Side-chain replacements in a minibinder designed against adenylate kinase

The target was adenylate kinase from Microvirgula.

Target sequence: MNRLDASVVAVNCEASLALVEVELDNGTRLTAMMAGGAGAFVPGARVTAGFKSAEVSLAKGALGRISLRNRLVATIDSLDLGRLMARVTLDCDGHKIVSLITARAASDLELAPGDAVTALIKANELSLWIEAGDGPC

Starting binder sequence: HLNFPDDDDEDEFIDVLFDFSNALGDGELDEGLMEDLHIAIEGSGEVEIAEEFYRVMQEEEPDPERLDNIMVRLVRLLMQ

The predicted pose of the binder on its target:
């Protein structure tokens, strides 16, 4: 599980669906799509943004137009290549992020430490919760 | 999908799965790693896979193809 400290910037609600925009300490913006009440998430609130390693996709090279909302520029710190899976540790401007992809994908992209990549996370795979004792709604 | 009671349990499951998969491919499985994976599968909530794995563990010479099949199924569940 990846966990990043953030502050709420904006909340946009439509019926029971909310898009919550947060900002990391390095200025990076992330968007989480939340079902149900997002009432505890107000601008300025401190939150934790969480996402599973298996939900982090990697792109190498220039990106065209894509629907993924969360795009984090990163450098590969290390690669643990197994038989079935590859665990890729990334540095995103001081934040550590782990991506879990297939071994074939890692080989096809020729991933190596020092490579520049983009980490991609769908908004619906990002969870938020309140650091001040209240969990996500 | 896999259900873990704690986020740290999922990270440990991933570590065990890496170690087991590599050991299986290298032919270097031991009883400790078999037990570690069994405990991890039980913690994931996959009762049927845990029972299947336990039956394979009880064999005098566990079949590598059956172990590999279980591994592939766990990897698919983890990554969906």
């Amino acid at each position: 599980m990846n966990r990043l400290d953030a502050s709420v910037v904006a909340v946009n609600c439509e019926a029971s669906l909310a898009l919550v925009e947060v900002e990391l300490d390095n200025g990076t913006r992330l968007t989480a799509m939340m079902a149900g009440g997002a009432g505890a998430f107000v601008p300025g609130a401190r939150v934790t943004a969480g996402f599973k390693s298996a939900e982090v996709s990697l792109a190498k090279g220039a990106l065209g137009r894509i629907s993924l909302r969360n795009r984090l520029v990163a450098t590969i710190d290390s690669l643990d290549l197994g038989r079935l899976m590859a665990r890729v540790t990334l540095d995103c401007d001081g934040h550590k992020i782990v991506s879990l992809i297939t071994a074939r994908a890692a080989s096809d992209l020729e991933l190596a430490p020092g490579d520049a990549v983009t980490a991609l996370i769908k908004a619906n795979e990002l969870s938020l919760w309140i650091e001040a004792g209240d969990g996500p709604c | 999908h896999l259900n873990f009671p704690d986020d740290d349990d999922e990270d440990e499951f991933i570590d065990v799965l890496f170690d087991f998969s590599n050991a299986l491919g290298d032919g270097e499985l031991d009883e400790g790693l078999m037990e570690d994976l069994h405990i991890a599968i039980e913690g994931s909530g996959e009762v049927e896979i845990a029972e299947e794995f336990y039956r394979v563990m009880q064999e005098e010479e566990p079949d590598p193809e059956r172990l590999d099949n279980i591994m592939v199924r766990l990897v698919r569940l983890l990554m969906q």

All structures and effects on binding described here were computed, not measured.

The first mutant, G32Q, left predicted binding unchanged. Neither glycine nor glutamine at this position in the binder's second helix kept any lasting contact with the target, and the starting design remained the running best.

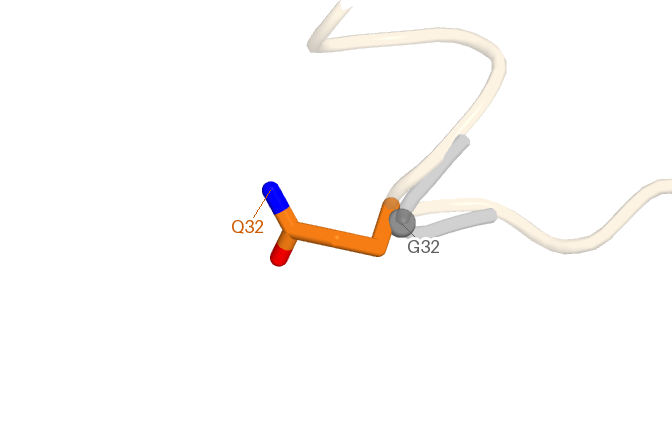
The G32Q site, with no target residue near enough to draw; close-ups show the old side chain in gray, the new one in orange and target residues in blue. The close-ups each come from a single predicted structure, whose polar contacts are dashed; the text goes by what most predictions agree on, which may be fewer bonds.

E60D likewise made no appreciable difference to predicted affinity. It shortened an acidic side chain in a binder loop that engaged the target in neither form, and it was not kept.

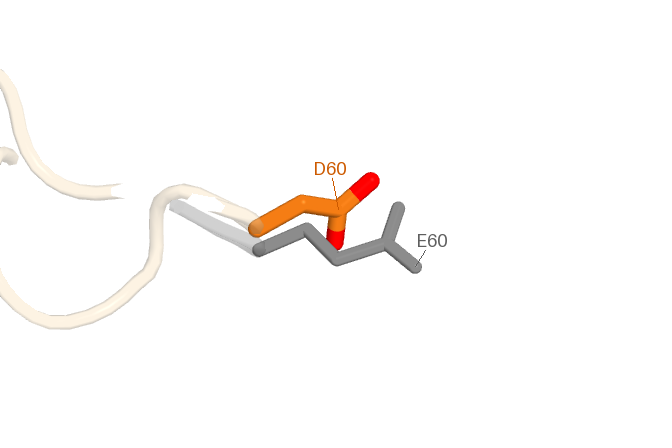
The E60D site, with no target residue close enough to appear.

The double mutant F18W, V47P was predicted to bind about as tightly as the running best. In the binder's first helix, Phe18 had covered target Asp80, Gly82, Met85, Ala86, Arg87 and Leu100, and the larger tryptophan added Leu81. Position 47, in the third helix, stayed clear of the target. Binder Asp8 and Glu10 gained salt bridges to target Arg3 and Lys52, respectively, while binder Met79 lost target Thr102. The new contacts brought no net benefit, and neither replacement was retained.

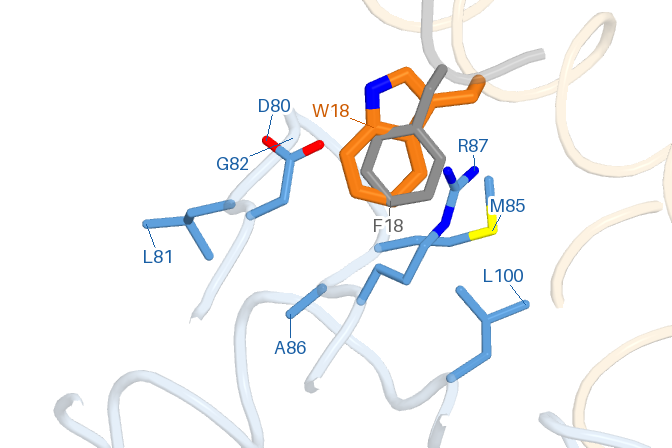
F18W with target Asp80, Leu81, Gly82, Met85, Ala86, Arg87 and Leu100.

Pairing G43Q with V72R also left predicted affinity much as it was. Position 43, in the binder's second helix, had no stable contact before or after. In the fourth helix, Val72 had only grazed target Leu84, whereas arginine lay against it but brought a positive charge near target Arg83. Binder Asp8 again paired with target Arg3. Better packing and charge repulsion may have cancelled, and the pair was set aside.

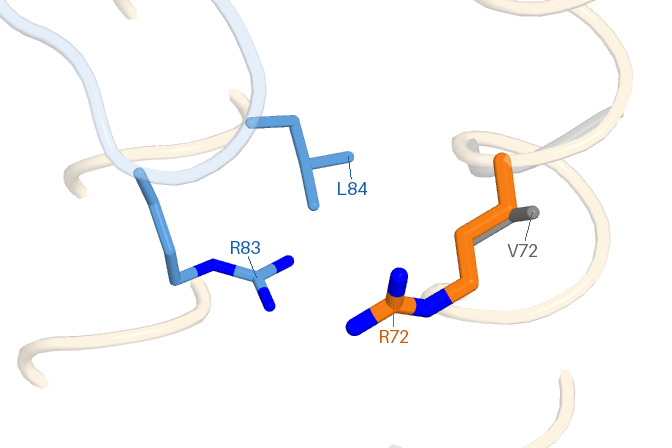
V72R beside target Arg83 and Leu84.

With F18L, predicted binding was reduced. Leucine still met target Met85 and Arg87 but no longer reached Asp80, Gly82, Ala86 or Leu100. Binder Glu10 gained a hydrogen bond to the backbone of target Met1, and binder Leu78 met target Met85, without making up the deficit. Leucine probably covered too little of this broad patch and had no polar group to offer instead.

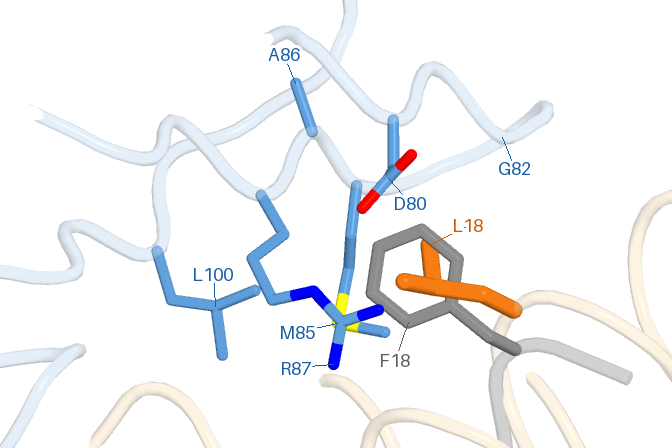
F18L with target Asp80, Gly82, Met85, Ala86, Arg87 and Leu100.

The mutant carrying D7F and M79L showed no real change in predicted binding. Phenylalanine in the binder's first helix kept the packing of Asp7 against target Met1 and Arg3 and added Trp129. It could not form the salt bridge to Arg3, which passed to binder Asp8. In the fourth helix, Leu79 retained target Leu100 and Thr102 but lost Ile101. The separate effects could not be resolved, and the starting design stood.

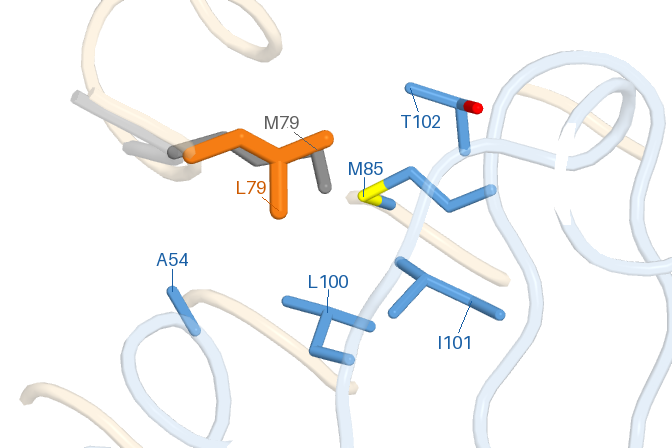
M79L among target Ala54, Met85, Leu100, Ile101 and Thr102.

E10S was expected to reduce affinity. In the binder's first helix, Glu10 had made only marginal contact with target Lys52, and serine made equally marginal contact with target Met1. Such light contacts hardly explained the result, although serine may have forfeited a longer-range attraction to the lysine, and it favors helices less than glutamate does.

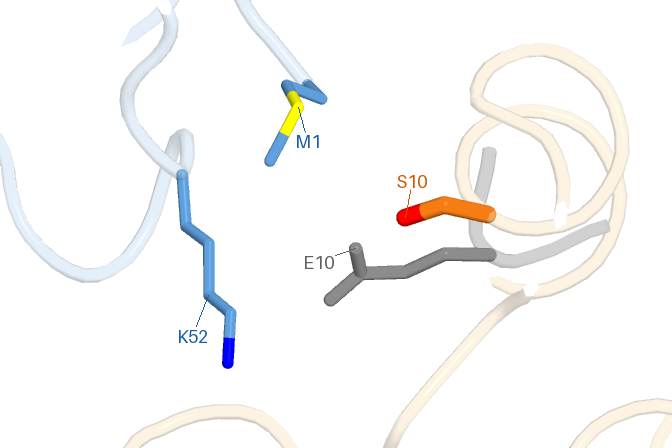
E10S near target Met1 and Lys52.

Predicted binding was essentially unchanged by F18Q. Of the target residues under the binder's phenylalanine, glutamine packed only against Met85, but it formed hydrogen bonds to the backbone of Asp80 and Met85. Binder Ile14 gained target Arg87, binder Asp15 came near the like-charged target Asp80, and the hydrogen bond to the target's Met1 backbone passed from binder Asp11 to Glu10. Backbone hydrogen bonding, unavailable to a leucine side chain, plausibly compensated for the missing ring. Phe18 was retained.

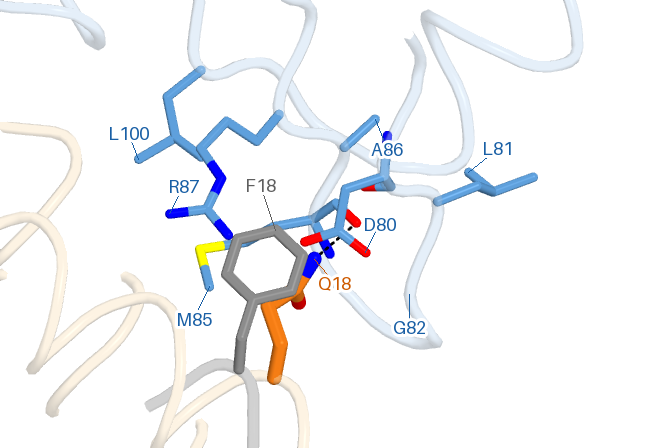
F18Q with target Asp80, Leu81, Gly82, Met85, Ala86, Arg87 and Leu100.

Together, F18W and V72R were expected to enhance affinity, and this mutant became the running best. Binder Trp18 gained target Leu81 and gave up Leu100, while binder Arg72 rested on target Leu84 despite the nearby Arg83. Binder Ser21 also settled against Leu84, binder Glu10 formed a salt bridge with target Lys52, and binder Asp8 took over from Asp7 as the partner of target Arg3. Each replacement had previously appeared in a neutral pair, so neither could be credited alone. Jointly, they may have gripped the target's Gly82 to Leu84 loop more completely.

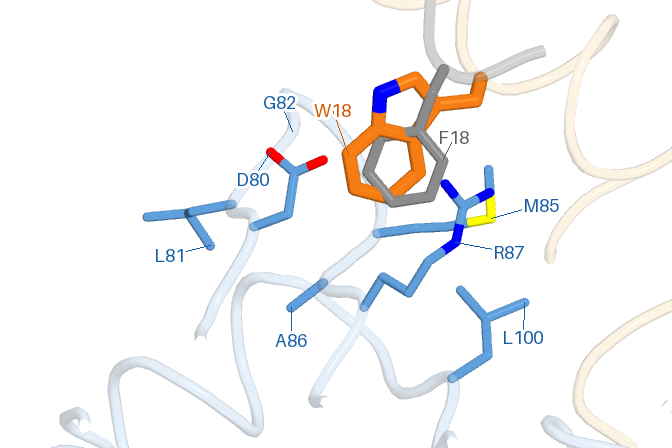
F18W against target Asp80, Leu81, Gly82, Met85, Ala86, Arg87 and Leu100.

When M79L was made by itself in this new background, predicted binding was improved. Binder Met79 had touched target Met85, Leu100 and Ile101. Leucine released Met85, kept the other two and added Ala54 and Thr102. The branched, less flexible side chain may have fitted this largely nonpolar surface better. Its earlier neutral result could have reflected either the accompanying D7F or the different background. Leu79 joined Trp18 and Arg72 in the running best.

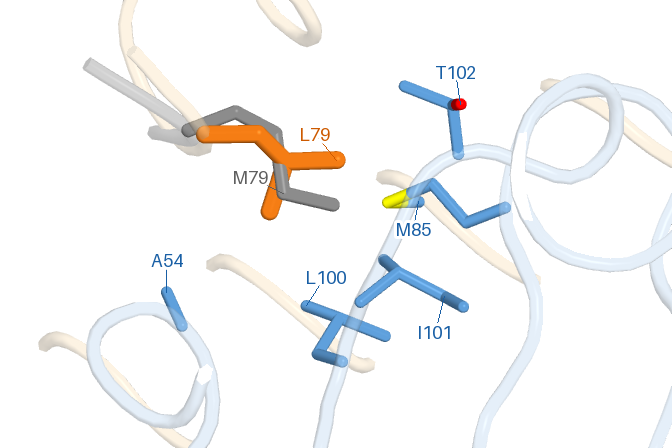
M79L with target Ala54, Met85, Leu100, Ile101 and Thr102.

The N22Y mutant was predicted to bind more weakly. Asn22, in the binder's first helix, had formed a hydrogen bond to the backbone of target Arg83, whereas tyrosine found no lasting contact. A short amide apparently suited the exposed backbone of this loop better than a bulky ring did.

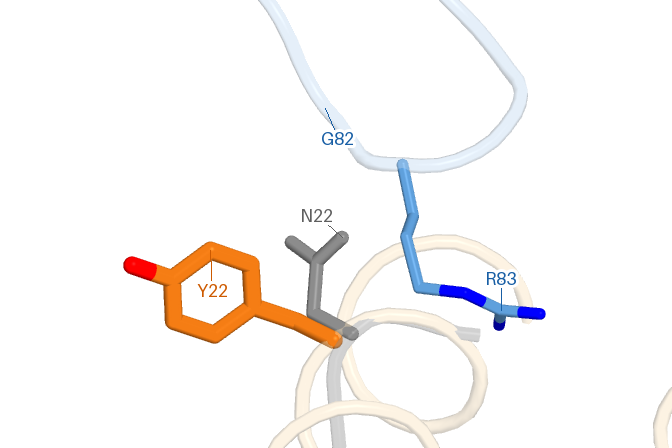
N22Y beside target Gly82 and Arg83.

Combining D11E with L17F, both in the binder's first helix, reduced predicted affinity. Glu11 preserved the hydrogen bond to the backbone of target Met1, and Phe17 added target Leu84 to the Met85 contact that leucine had made. Binder Leu78 and Leu79 gained Met85, and binder Ser21 formed a hydrogen bond to target Arg83. However, Ser21 lost Leu84, and binder Trp18 lost target Leu81. The ring may have disturbed its neighbors, though this mutant alone could not show which replacement was responsible.

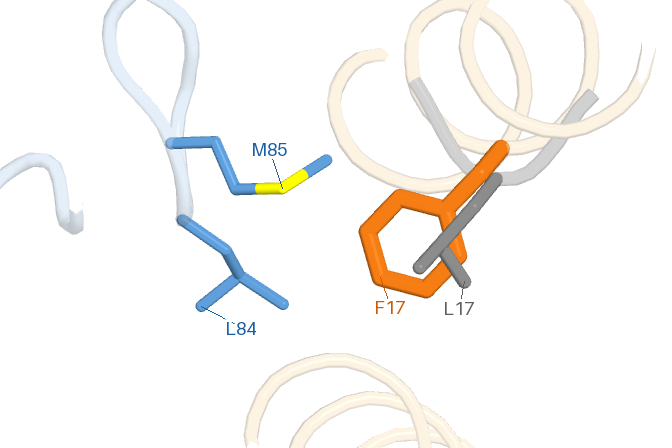
L17F next to target Leu84 and Met85.

The charge reversal E10K was expected to reduce affinity. Binder Glu10 had both packed against target Lys52 and formed a salt bridge with it. Lysine kept the packing but set one positive charge beside another, the likeliest cause of the decline. Binder Ser21 also lost a backbone hydrogen bond with target Arg83.

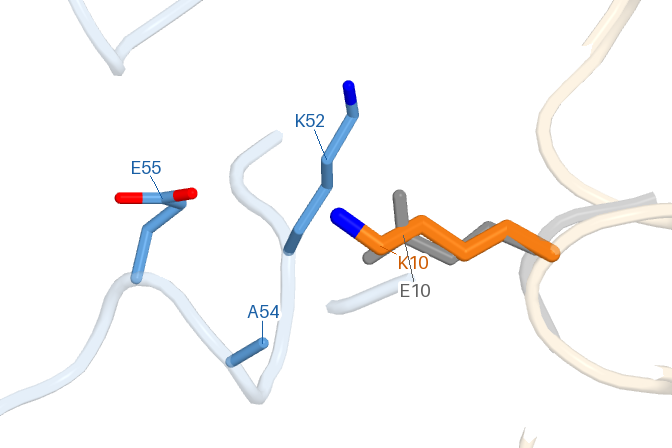
E10K with target Lys52, Ala54 and Glu55.

For E10W, predicted binding was again reduced. Tryptophan lay against target Lys52 and Ala54 but could not form the salt bridge. Binder Asp7 regained its pairing with target Arg3, and binder Leu78 met target Leu100, yet these additions did not compensate. Serine, lysine and tryptophan had all fared worse than glutamate, suggesting that negative charge mattered more here than bulk.

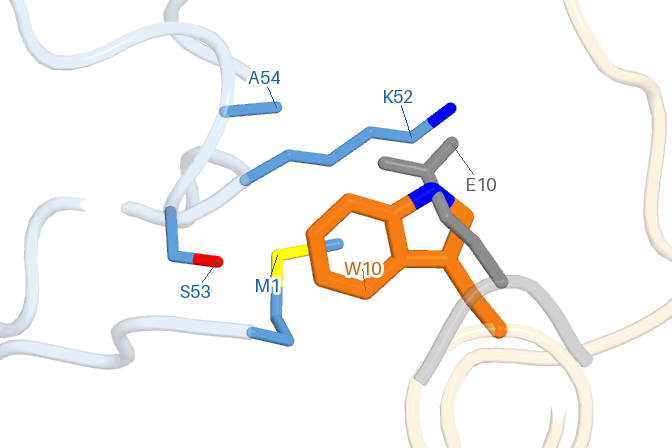
E10W with target Met1, Lys52, Ser53 and Ala54.

I14K was predicted to bind far more weakly. Ile14, in the binder's first helix, had packed against target Leu100. Lysine kept that contact and added a hydrogen bond to target Ser53, so no lost contact accounted for the large drop. More probably, a charged group was costly to bury against a hydrophobic residue, in a region that also held the positive target residues Lys52 and Arg87.

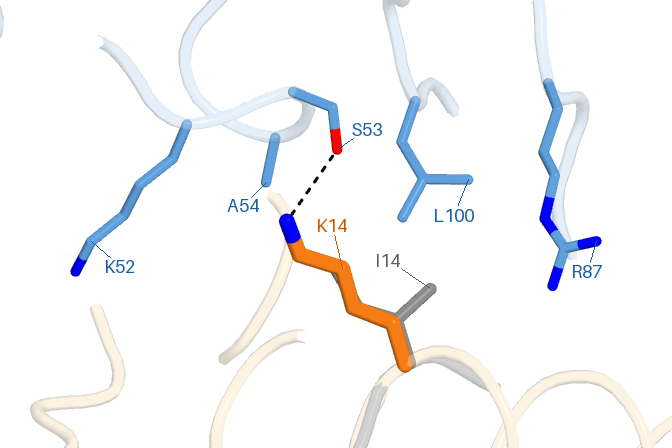
I14K among target Lys52, Ser53, Ala54, Arg87 and Leu100.

M71A improved predicted binding and was carried into the running best. In the binder's fourth helix, Met71 had by this stage only brushed target Leu84, and alanine did the same, while binder Ser21 lost its backbone hydrogen bond with target Arg83. The contacts did not explain the gain. Possibly a small, helix-favoring residue served better than a flexible one that contributed little packing.

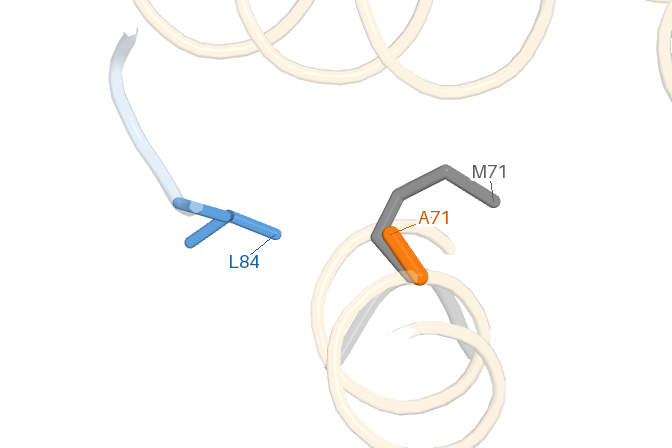
M71A near target Leu84.

Made on its own, L17F was expected to reduce affinity, and the running best stood. Binder Phe17 again reached target Leu84 as well as Met85. Binder Trp18 gained target Leu100, binder Leu78 gained Met85, and binder Ser21 recovered its backbone hydrogen bond with target Arg83. As in the mutant with D11E, however, Trp18 lost target Leu81 and Ser21 lost Leu84. The recurrence suggested that the ring crowded its neighbors out of more favorable positions.

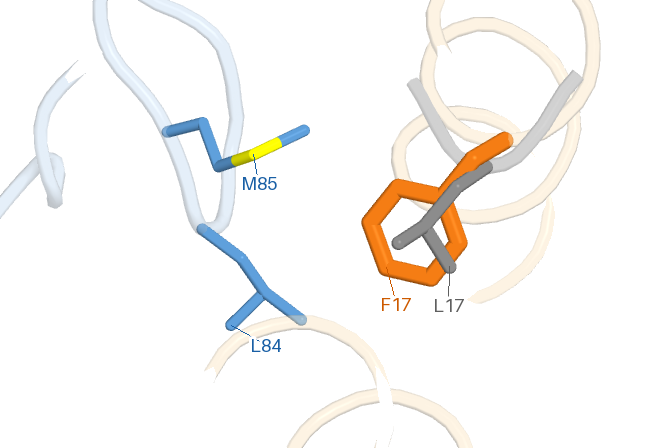
L17F with target Leu84 and Met85.

The best design overall therefore carried F18W, M71A, V72R and M79L. It was predicted to bind far more tightly than the starting design, and its interface was modelled with confidence.

Final binder sequence: HLNFPDDDDEDEFIDVLWDFSNALGDGELDEGLMEDLHIAIEGSGEVEIAEEFYRVMQEEEPDPERLDNIARRLVRLLLQ

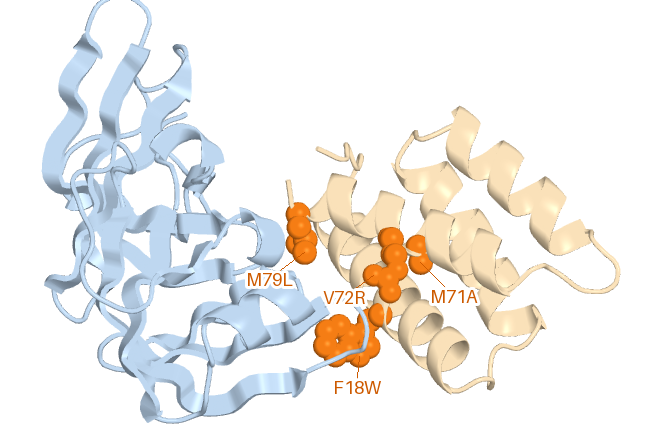
The final complex, with the target in pale blue, the binder in pale orange and side chains that differ from the start as orange spheres.

Overall, the predictions favored a binder whose first and fourth helices laid nonpolar side chains over target Leu84, Met85 and Leu100. The preferred binder residues were aliphatic: Ile14 against target Leu100, Leu17 against Met85, and Leu79 against Ala54 and the strand from Leu100 to Thr102, supported by the untested Val75 and Leu78. Binder position 18 favored a broad ring over the target's Asp80 to Arg87 stretch, best as tryptophan together with Arg72 on target Leu84, although glutamine matched phenylalanine while bonding to the backbone. Alanine was preferred to methionine at binder position 71.

Around this core, the predictions favored polar partners, notably binder Glu10 for target Lys52 and binder Asn22 for the Arg83 backbone. Binder Asp8, Asp15 and Asp68 paired with target Arg3, Arg87 and Arg83, respectively, and binder Asp11 bonded to the target's Met1 backbone, though none was replaced in isolation. The changes to avoid in the binder were lysine at position 14 above all, loss of the acid at 10, leucine at 18, and aromatic rings at 17 or 22. Replacements away from the interface offered no predicted benefit, and extra contacts alone were no assurance of tighter predicted binding.